Engineer: The binder covers a largely helical, hydrophobic surface toward the N-terminus of an F-box domain-containing protein from Bdelloidea.

The target sequence is MENFPVEILYRIFDNLDSETILLSIRPVCRLFRAVVNTYNRYIYNFESISKSNFYLQCRLIRPENVISLILSNNEQIPDQISLFMSSVRLRQMTRLQSITFIGINELQLNNIFKRTNLNFLISFTLHIEKYDDRRKKLH

The starting design, a 66-residue minibinder, is KKKKKKKKKKKKLESLFSGLDELEEFIKEKKSSGDDSDDMEELEELYKLFKKIDKKMEKELKEMEQ

Predicted structure:
Amino acid sequence: MENFPVEILYRIFDNLDSETILLSIRPVCRLFRAVVNTYNRYIYNFESISKSNFYLQCRLIRPENVISLILSNNEQIPDQISLFMSSVRLRQMTRLQSITFIGINELQLNNIFKRTNLNFLISFTLHIEKYDDRRKKLH
Amino acid sequence: KKKKKKKKKKKKLESLFSGLDELEEFIKEKKSSGDDSDDMEELEELYKLFKKIDKKMEKELKEMEQ
């Protein structure tokens, strides 16, 4: 495939979500499966993912090719962050540069820091949902 | 904010369109030089798939502009 436009395809992939690349492009033919498997700038955004789609993508993740993760404890998967960490080893994500946790609690965060060295990250972001009842419930 | 998410999606769509233009030019150049290999046929099929994805993203962006 030396004359094949792999660099153009990688730049196109940069604008697609992981669901599209893995579920729509990868199964088209053997050539595209090879390109999908060599693409190493995957961004996984699980903010609004269904539970079935979450498990499917977790099975297809090649950890060494992921550069960014967005994980969310949401209505569909309230324990998504813990489920992800039990399914995929962060140590295998040698290209990982950025993690965003949405809806993470202190216990989950402490467990992650206890088990994993995150000094390698360029960016680390925490978001809490904007329902301001947290202070009431914590008292 | 909703506007920041909309702006990021618009930038992605513009970048996708630029990549599709590059791919189309590559295909045109190879066809004009007589390349009719099986790899070219698969690449044209992929280009069609990307155009469908591009149209879907345009529709989603228009729905956000309401």

How do they meet?

Analyst: Through two binder helices. On the first, Leu23 lies against the target's Ile8, Leu9 and Ile12, and Phe26 against its Pro5. The second brings Leu43, Leu46, Leu49 and Phe50 to a patch that includes the target's Phe4, Leu9, Ile25 and Phe32. Every structure here, like every gain, loss or lack of change, is computed rather than measured.

Engineer: What happens when the binder takes Glu29 to Arg and Glu45 to Asp?

Analyst: Predicted affinity is higher, and this design becomes the baseline. Position 29, on the first helix, has no stable contact before or after. Position 45, on the second, gains only a glancing touch on the target's Phe32. These contacts explain little, and neither substitution can be credited alone.

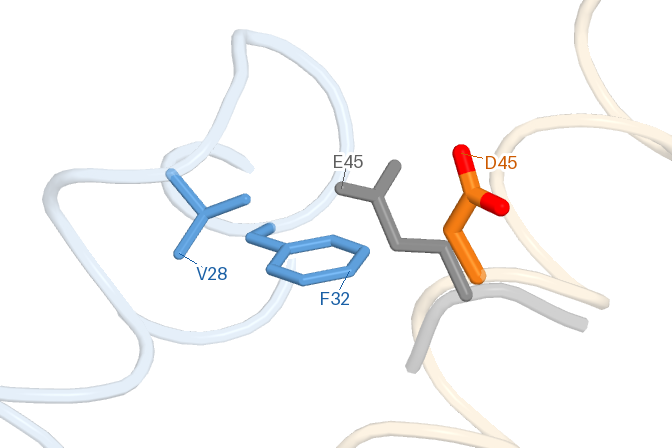
Glu45 to Asp near the target's Val28 and Phe32, with the old side chain gray, the new one orange and target residues blue. Dashes in these pictures mark polar contacts in a single prediction; the text counts only contacts that most of the models share.

Engineer: On that baseline, what about Phe26 to Asp with Leu46 to Ile?

Analyst: The design is predicted to bind much worse. Phe26 rests on the target's Asn3 and Pro5, and Leu46 on its Leu9 and Phe32, but the variant has no reliable placement. Aspartate replaces a ring with a charge, while isoleucine branches closer to the backbone. Either could spoil the fit.

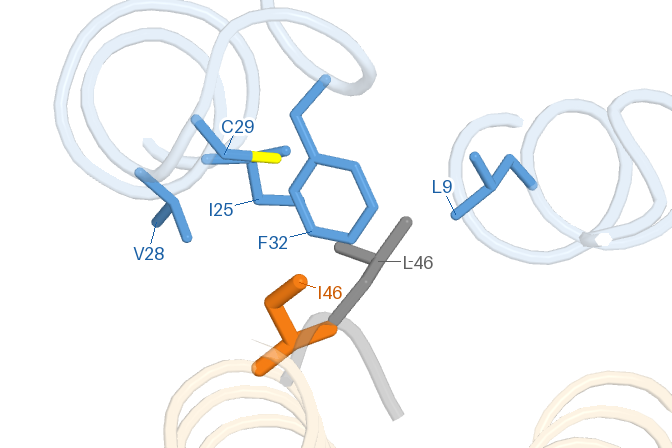
Leu46 to Ile among the target's Leu9, Ile25, Val28, Cys29 and Phe32.

Engineer: And Lys12 to Arg with Leu46 to Phe?

Analyst: That pair is predicted to be strongly deleterious, leaving the binder's position uncertain. In the baseline, Lys12 only grazes the target's Asn15, and arginine keeps its charge. Crowding by a ring where Leu46 meets the target's Leu9 and Phe32 seems the likelier problem.

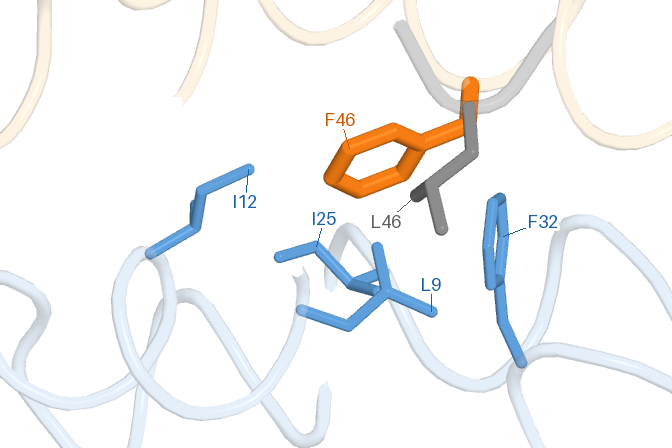
Leu46 to Phe beside the target's Leu9, Ile12, Ile25 and Phe32.

Engineer: How do Leu16 to Lys and Leu23 to Pro fare?

Analyst: Predicted affinity is far lower, with no dependable bound structure. The binder's Leu16 covers the target's Ile12 and Asn15, and Leu23 its Pro5, Leu9 and Ile12. Lysine brings charge to a hydrophobic contact, and proline lacks the backbone hydrogen a helix needs, so both may hurt the first helix.

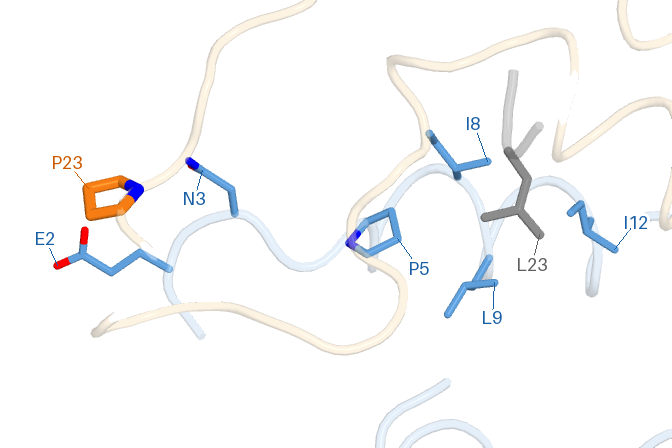
Leu23 to Pro, laid onto the earlier design's pose, near the target's Pro5, Ile8, Leu9 and Ile12.

Engineer: Suppose the substitutions are Glu22 to Met and Glu42 to Phe.

Analyst: They are predicted to diminish binding sharply. Glu22 leans on the target's Ile8 and forms a salt bridge with its Arg11. Glu42 sits against the target's Cys29 and Leu31, hydrogen bonding to the Leu31 backbone. The variant's placement is unclear, perhaps because the hydrophobic replacements cannot supply those polar interactions.

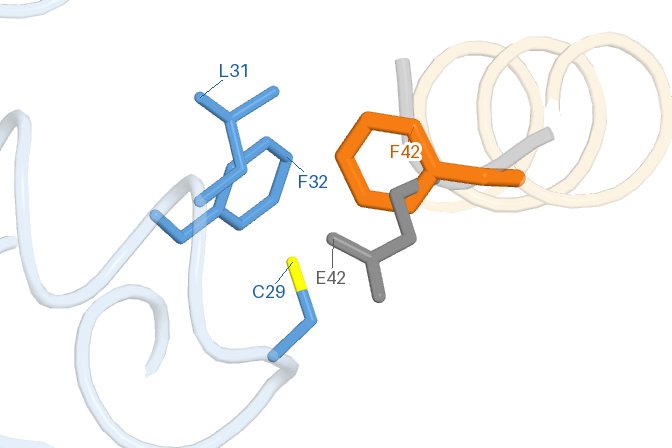
Glu42 to Phe beside the target's Cys29, Leu31 and Phe32.

Engineer: What comes of Phe26 to His with Phe50 to Val?

Analyst: A large drop in predicted affinity, and no trustworthy pose. Phe50, on the second helix, spans the target's Leu9, Ile12, Phe13, Leu16 and Ile25, a hollow that valine probably cannot fill. Histidine also offers the target's Pro5 a smaller, more polar ring.

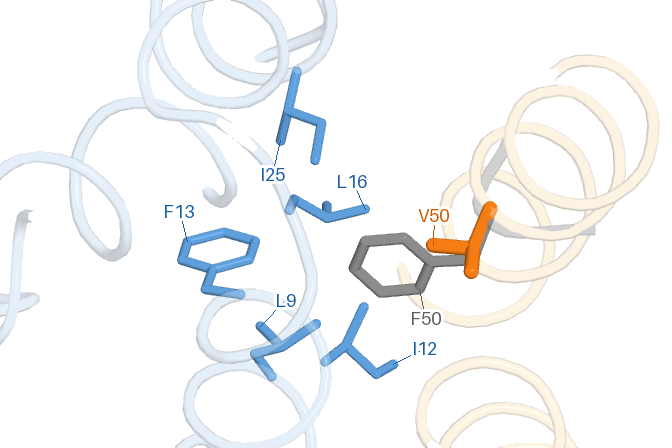
Phe50 to Val amid the target's Leu9, Ile12, Phe13, Leu16 and Ile25.

Engineer: What about Leu23 to Trp and Glu42 to Asp?

Analyst: This design is predicted to bind far worse, and its docking is unresolved. Tryptophan may be too bulky for Leu23's place against the target's Pro5, Leu9 and Ile12. Aspartate keeps the charge at 42 but is a carbon shorter, so it may miss the target's Leu31 backbone.

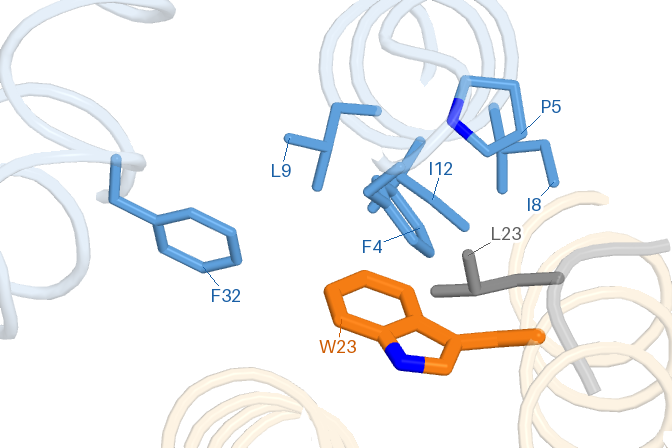
Leu23 to Trp near the target's Phe4, Pro5, Ile8, Leu9 and Ile12.

Engineer: And Phe26 to Leu together with Glu42 to Ala?

Analyst: The combination is predicted to be highly deleterious. Leucine stays hydrophobic but has no flat face for the target's Pro5, and alanine has no side-chain group to hydrogen bond with its Leu31. Without a credible pose, either loss is a possible cause.

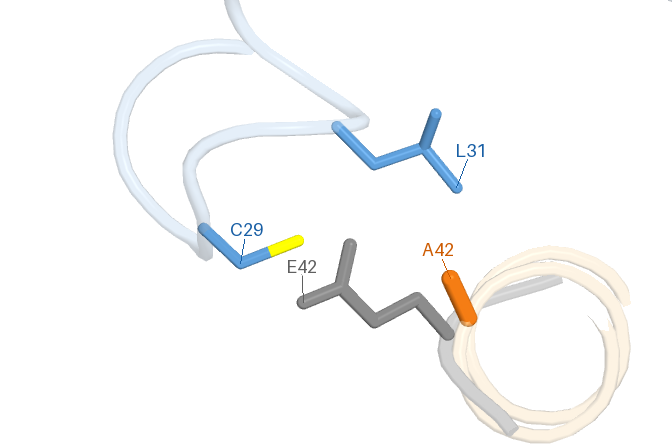
Glu42 to Ala, laid onto the earlier design's pose, beside the target's Cys29 and Leu31.

Engineer: How does the binder respond to Leu43 to Val and Phe50 to Tyr?

Analyst: Predicted affinity is much lower, and no convincing complex emerges. Leu43 reaches the target's Phe4, Pro5 and Leu9, whereas valine is shorter and less suited to a helix. Tyrosine would push a hydroxyl into the nonpolar hollow around Phe50, where it may lack a partner.

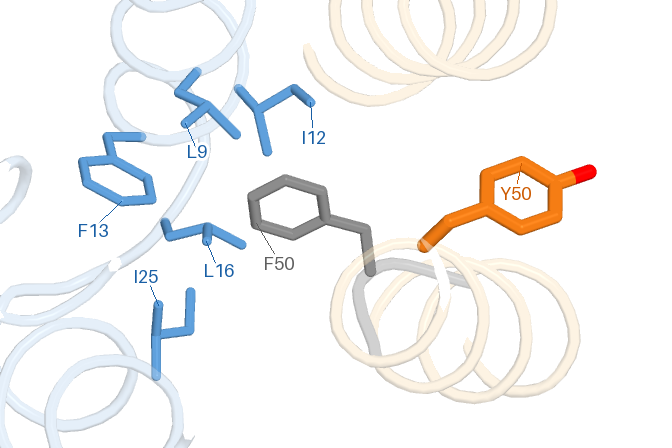
Phe50 to Tyr among the target's Leu9, Ile12, Phe13, Leu16 and Ile25.

Engineer: What do Asp39 to Gly and Ile53 to Gln do?

Analyst: They are predicted to diminish binding greatly. Ile53 lies on the target's Thr20 and Ile25, while glutamine makes no lasting contact. Asp39 brushes the target's Leu31, and glycine brushes Leu31 and Phe4.

The interface also shifts. The binder's Glu42 trades the target's Leu31 for Val28, and Leu43 gains its Phe32, but Leu23 leaves its Leu9 and Ser15 loses a hydrogen bond to its Asn15. Lost hydrophobic contact at 53, or a second helix loosened by glycine, could be responsible.

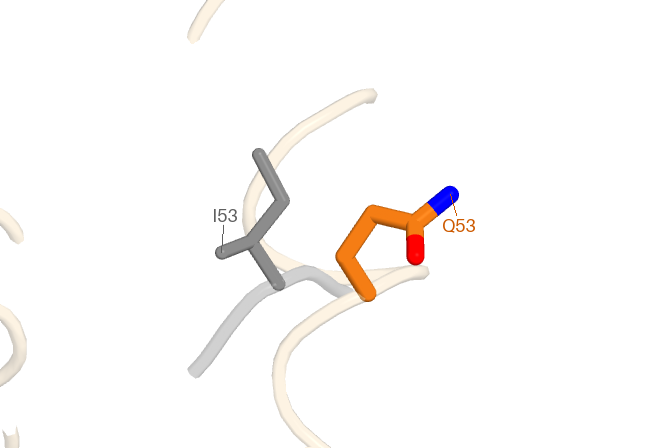
Ile53 to Gln, with the old binder laid onto the new pose and no target residue close enough to draw.

Engineer: And with Leu16 to Pro and Leu46 to Ala?

Analyst: The design is predicted to bind much worse and cannot be placed reliably. Proline may distort the first helix beside the target's Ile12, and alanine would leave a gap at its Leu9 and Phe32. Smaller, larger and differently branched residues at 46 all fare poorly, though always with a second substitution.

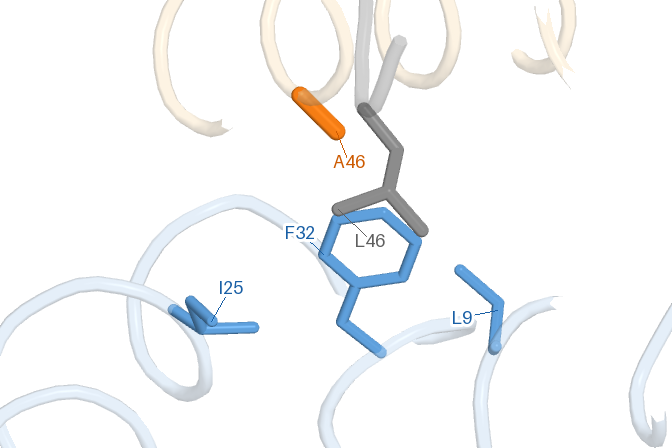
Leu46 to Ala near the target's Leu9, Ile25 and Phe32.

Engineer: What is the effect of Glu22 to Lys with Lys30 to Val?

Analyst: It is predicted to be severely deleterious, with the bound arrangement in doubt. Lysine at 22 would face the target's Arg11 with a like charge in place of a salt bridge. Valine may also give up Lys30's contact with the target's Asn3.

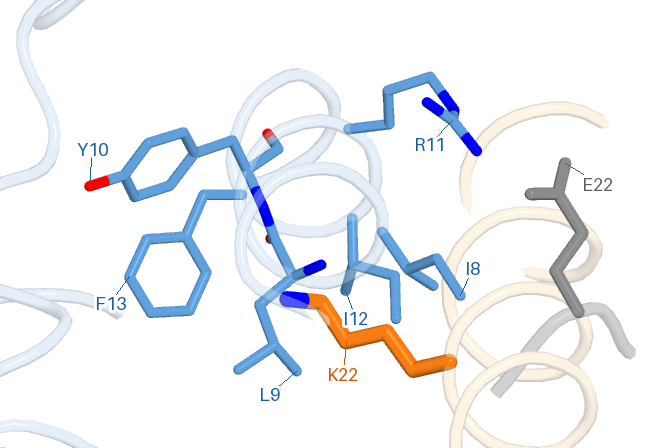
Glu22 to Lys, laid onto the earlier design's pose, near the target's Ile8, Arg11 and Ile12.

Engineer: What if Leu23 to Trp is paired with Glu42 to Phe?

Analyst: Predicted affinity is far lower, again without a secure pose. Tryptophan may crowd the target's Leu9 and Ile12, and phenylalanine cannot replace the hydrogen bond to its Leu31. Each already appears in another poor design, so this pairing cannot separate them.

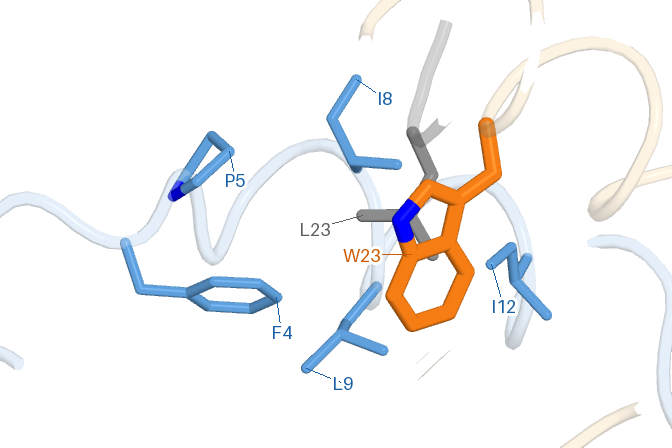
Leu23 to Trp beside the target's Phe4, Pro5, Ile8, Leu9 and Ile12.

Engineer: How about Gly19 to Asp and Glu42 to Gln?

Analyst: The pair is predicted to boost binding, and both substitutions join the baseline. Gly19, on the first helix, scarcely meets the target's Ile8 and Ile12. Aspartate rests on Ile12 and forms a salt bridge with the target's Arg11. Gln42 keeps glutamate's contacts with the target's Cys29 and Leu31, including the backbone hydrogen bond.

The gain comes although the binder's Leu16 loses the target's Asn15 and Leu23 loses its Ile12. The new salt bridge is a plausible reason, but it is not isolated. At 42, length and hydrogen bonding seem to matter more than charge, which fits the results with Asp, Ala and Phe.

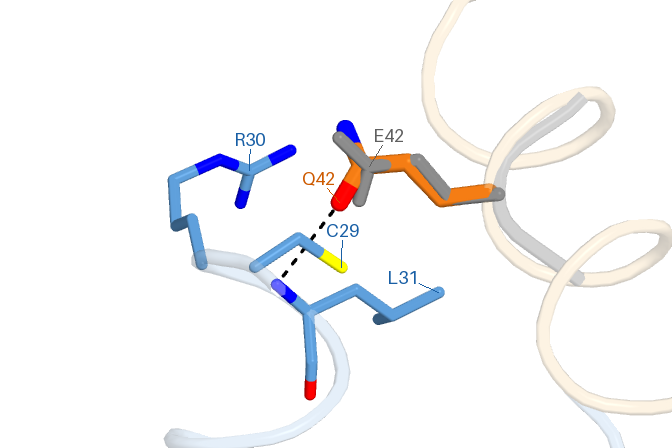
Glu42 to Gln beside the target's Cys29, Arg30 and Leu31.

Engineer: From this baseline, what about Lys12 to Arg and Leu49 to His?

Analyst: The design is predicted to bind worse, so the baseline stands. Arg12 keeps lysine's contact with the target's Asn15 and adds a hydrogen bond to its backbone, while the binder's Ser15 loses its own bond to that residue. His49 retains the target's Phe32 and bonds to its Ser24 backbone, but gives up leucine's contact with its Ile25. The new hydrogen bonds apparently do not repay those losses.

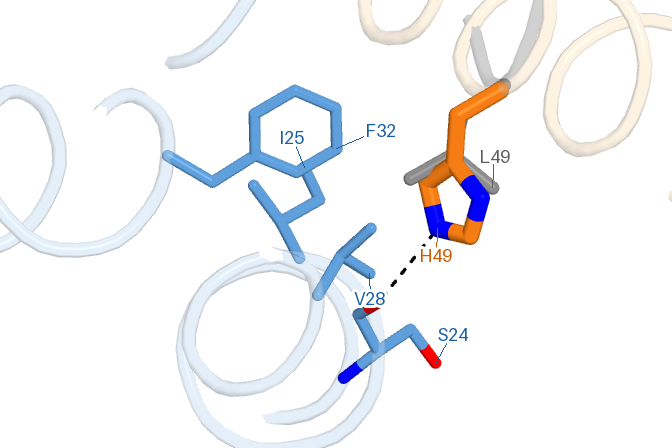
Leu49 to His near the target's Ser24, Ile25, Val28 and Phe32.

Engineer: And Ser15 to Arg with Phe26 to Tyr?

Analyst: Predicted affinity is much lower, and the placement is unreliable. Long, charged arginine may not reproduce serine's hydrogen bond to the target's Asn15. Tyrosine adds a hydroxyl to the ring against the target's Asn3 and Pro5, where it may not fit.

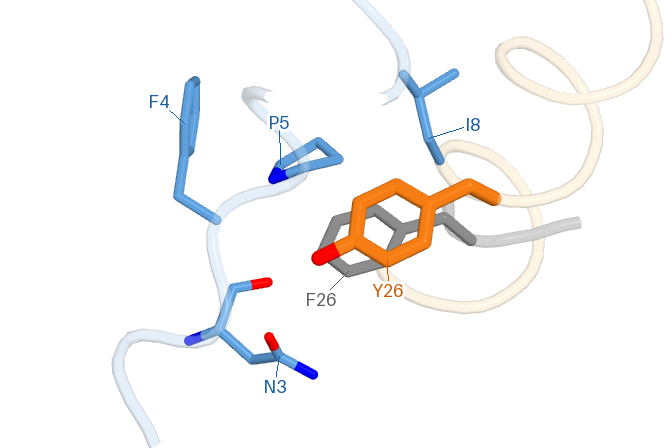
Phe26 to Tyr, laid onto the earlier design's pose, near the target's Asn3, Phe4, Pro5 and Ile8.

Engineer: What about Phe26 to Tyr with Ile53 to Ala?

Analyst: That is predicted to be strongly deleterious too, with no clear pose. Alanine probably cannot reach the target's Thr20 and Ile25 as isoleucine does. Tyrosine's recurrence makes it suspect, but both its partner substitutions also alter interface residues.

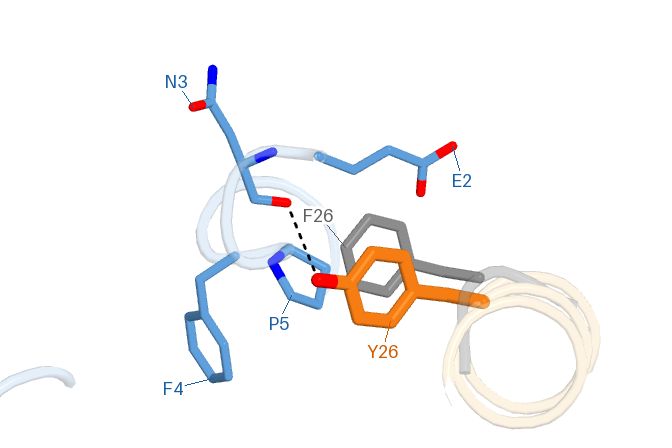
Phe26 to Tyr beside the target's Glu2, Asn3, Phe4 and Pro5.

Engineer: Which design comes out best overall?

Analyst: The one carrying Glu29 to Arg, Glu45 to Asp, Gly19 to Asp and Glu42 to Gln. It is predicted to bind far better than the start, with a confidently modelled interface in which Asp39 also forms a salt bridge with the target's Arg30.

Its sequence is KKKKKKKKKKKKLESLFSDLDELEEFIKRKKSSGDDSDDMEQLEDLYKLFKKIDKKMEKELKEMEQ

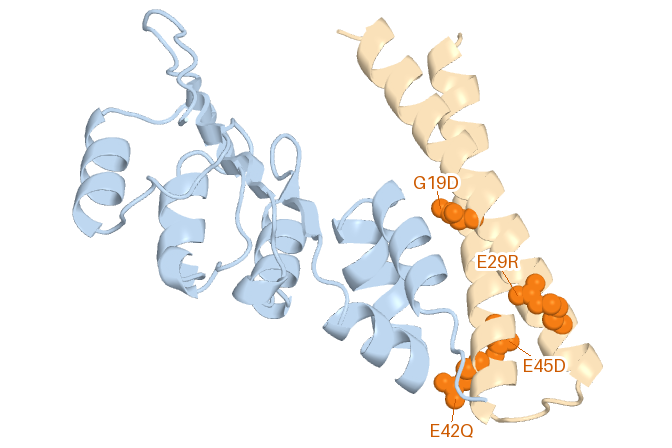
The whole final complex, with the target pale blue, the binder pale orange and side chains that differ from the start as orange spheres.

Engineer: So what does this target want from a binder?

Analyst: The predictions favor a closely fitted hydrophobic core: leucines at binder positions 16, 23, 43, 46 and 49, Phe26 on the target's Pro5, Phe50 in the hollow by its Phe13, and Ile53 on its Thr20 and Ile25. Around that, they favor acidic side chains at 19 and 22 facing the target's Arg11, Ser15 bonding to its Asn15, and glutamine or glutamate at 42 reaching its Leu31 backbone.

Because substitutions come in pairs, individual preferences remain inferences. Still, the predictions argue against resizing or reshaping core side chains, making them polar, putting proline in the first helix, or placing positive charge opposite the target's Arg11.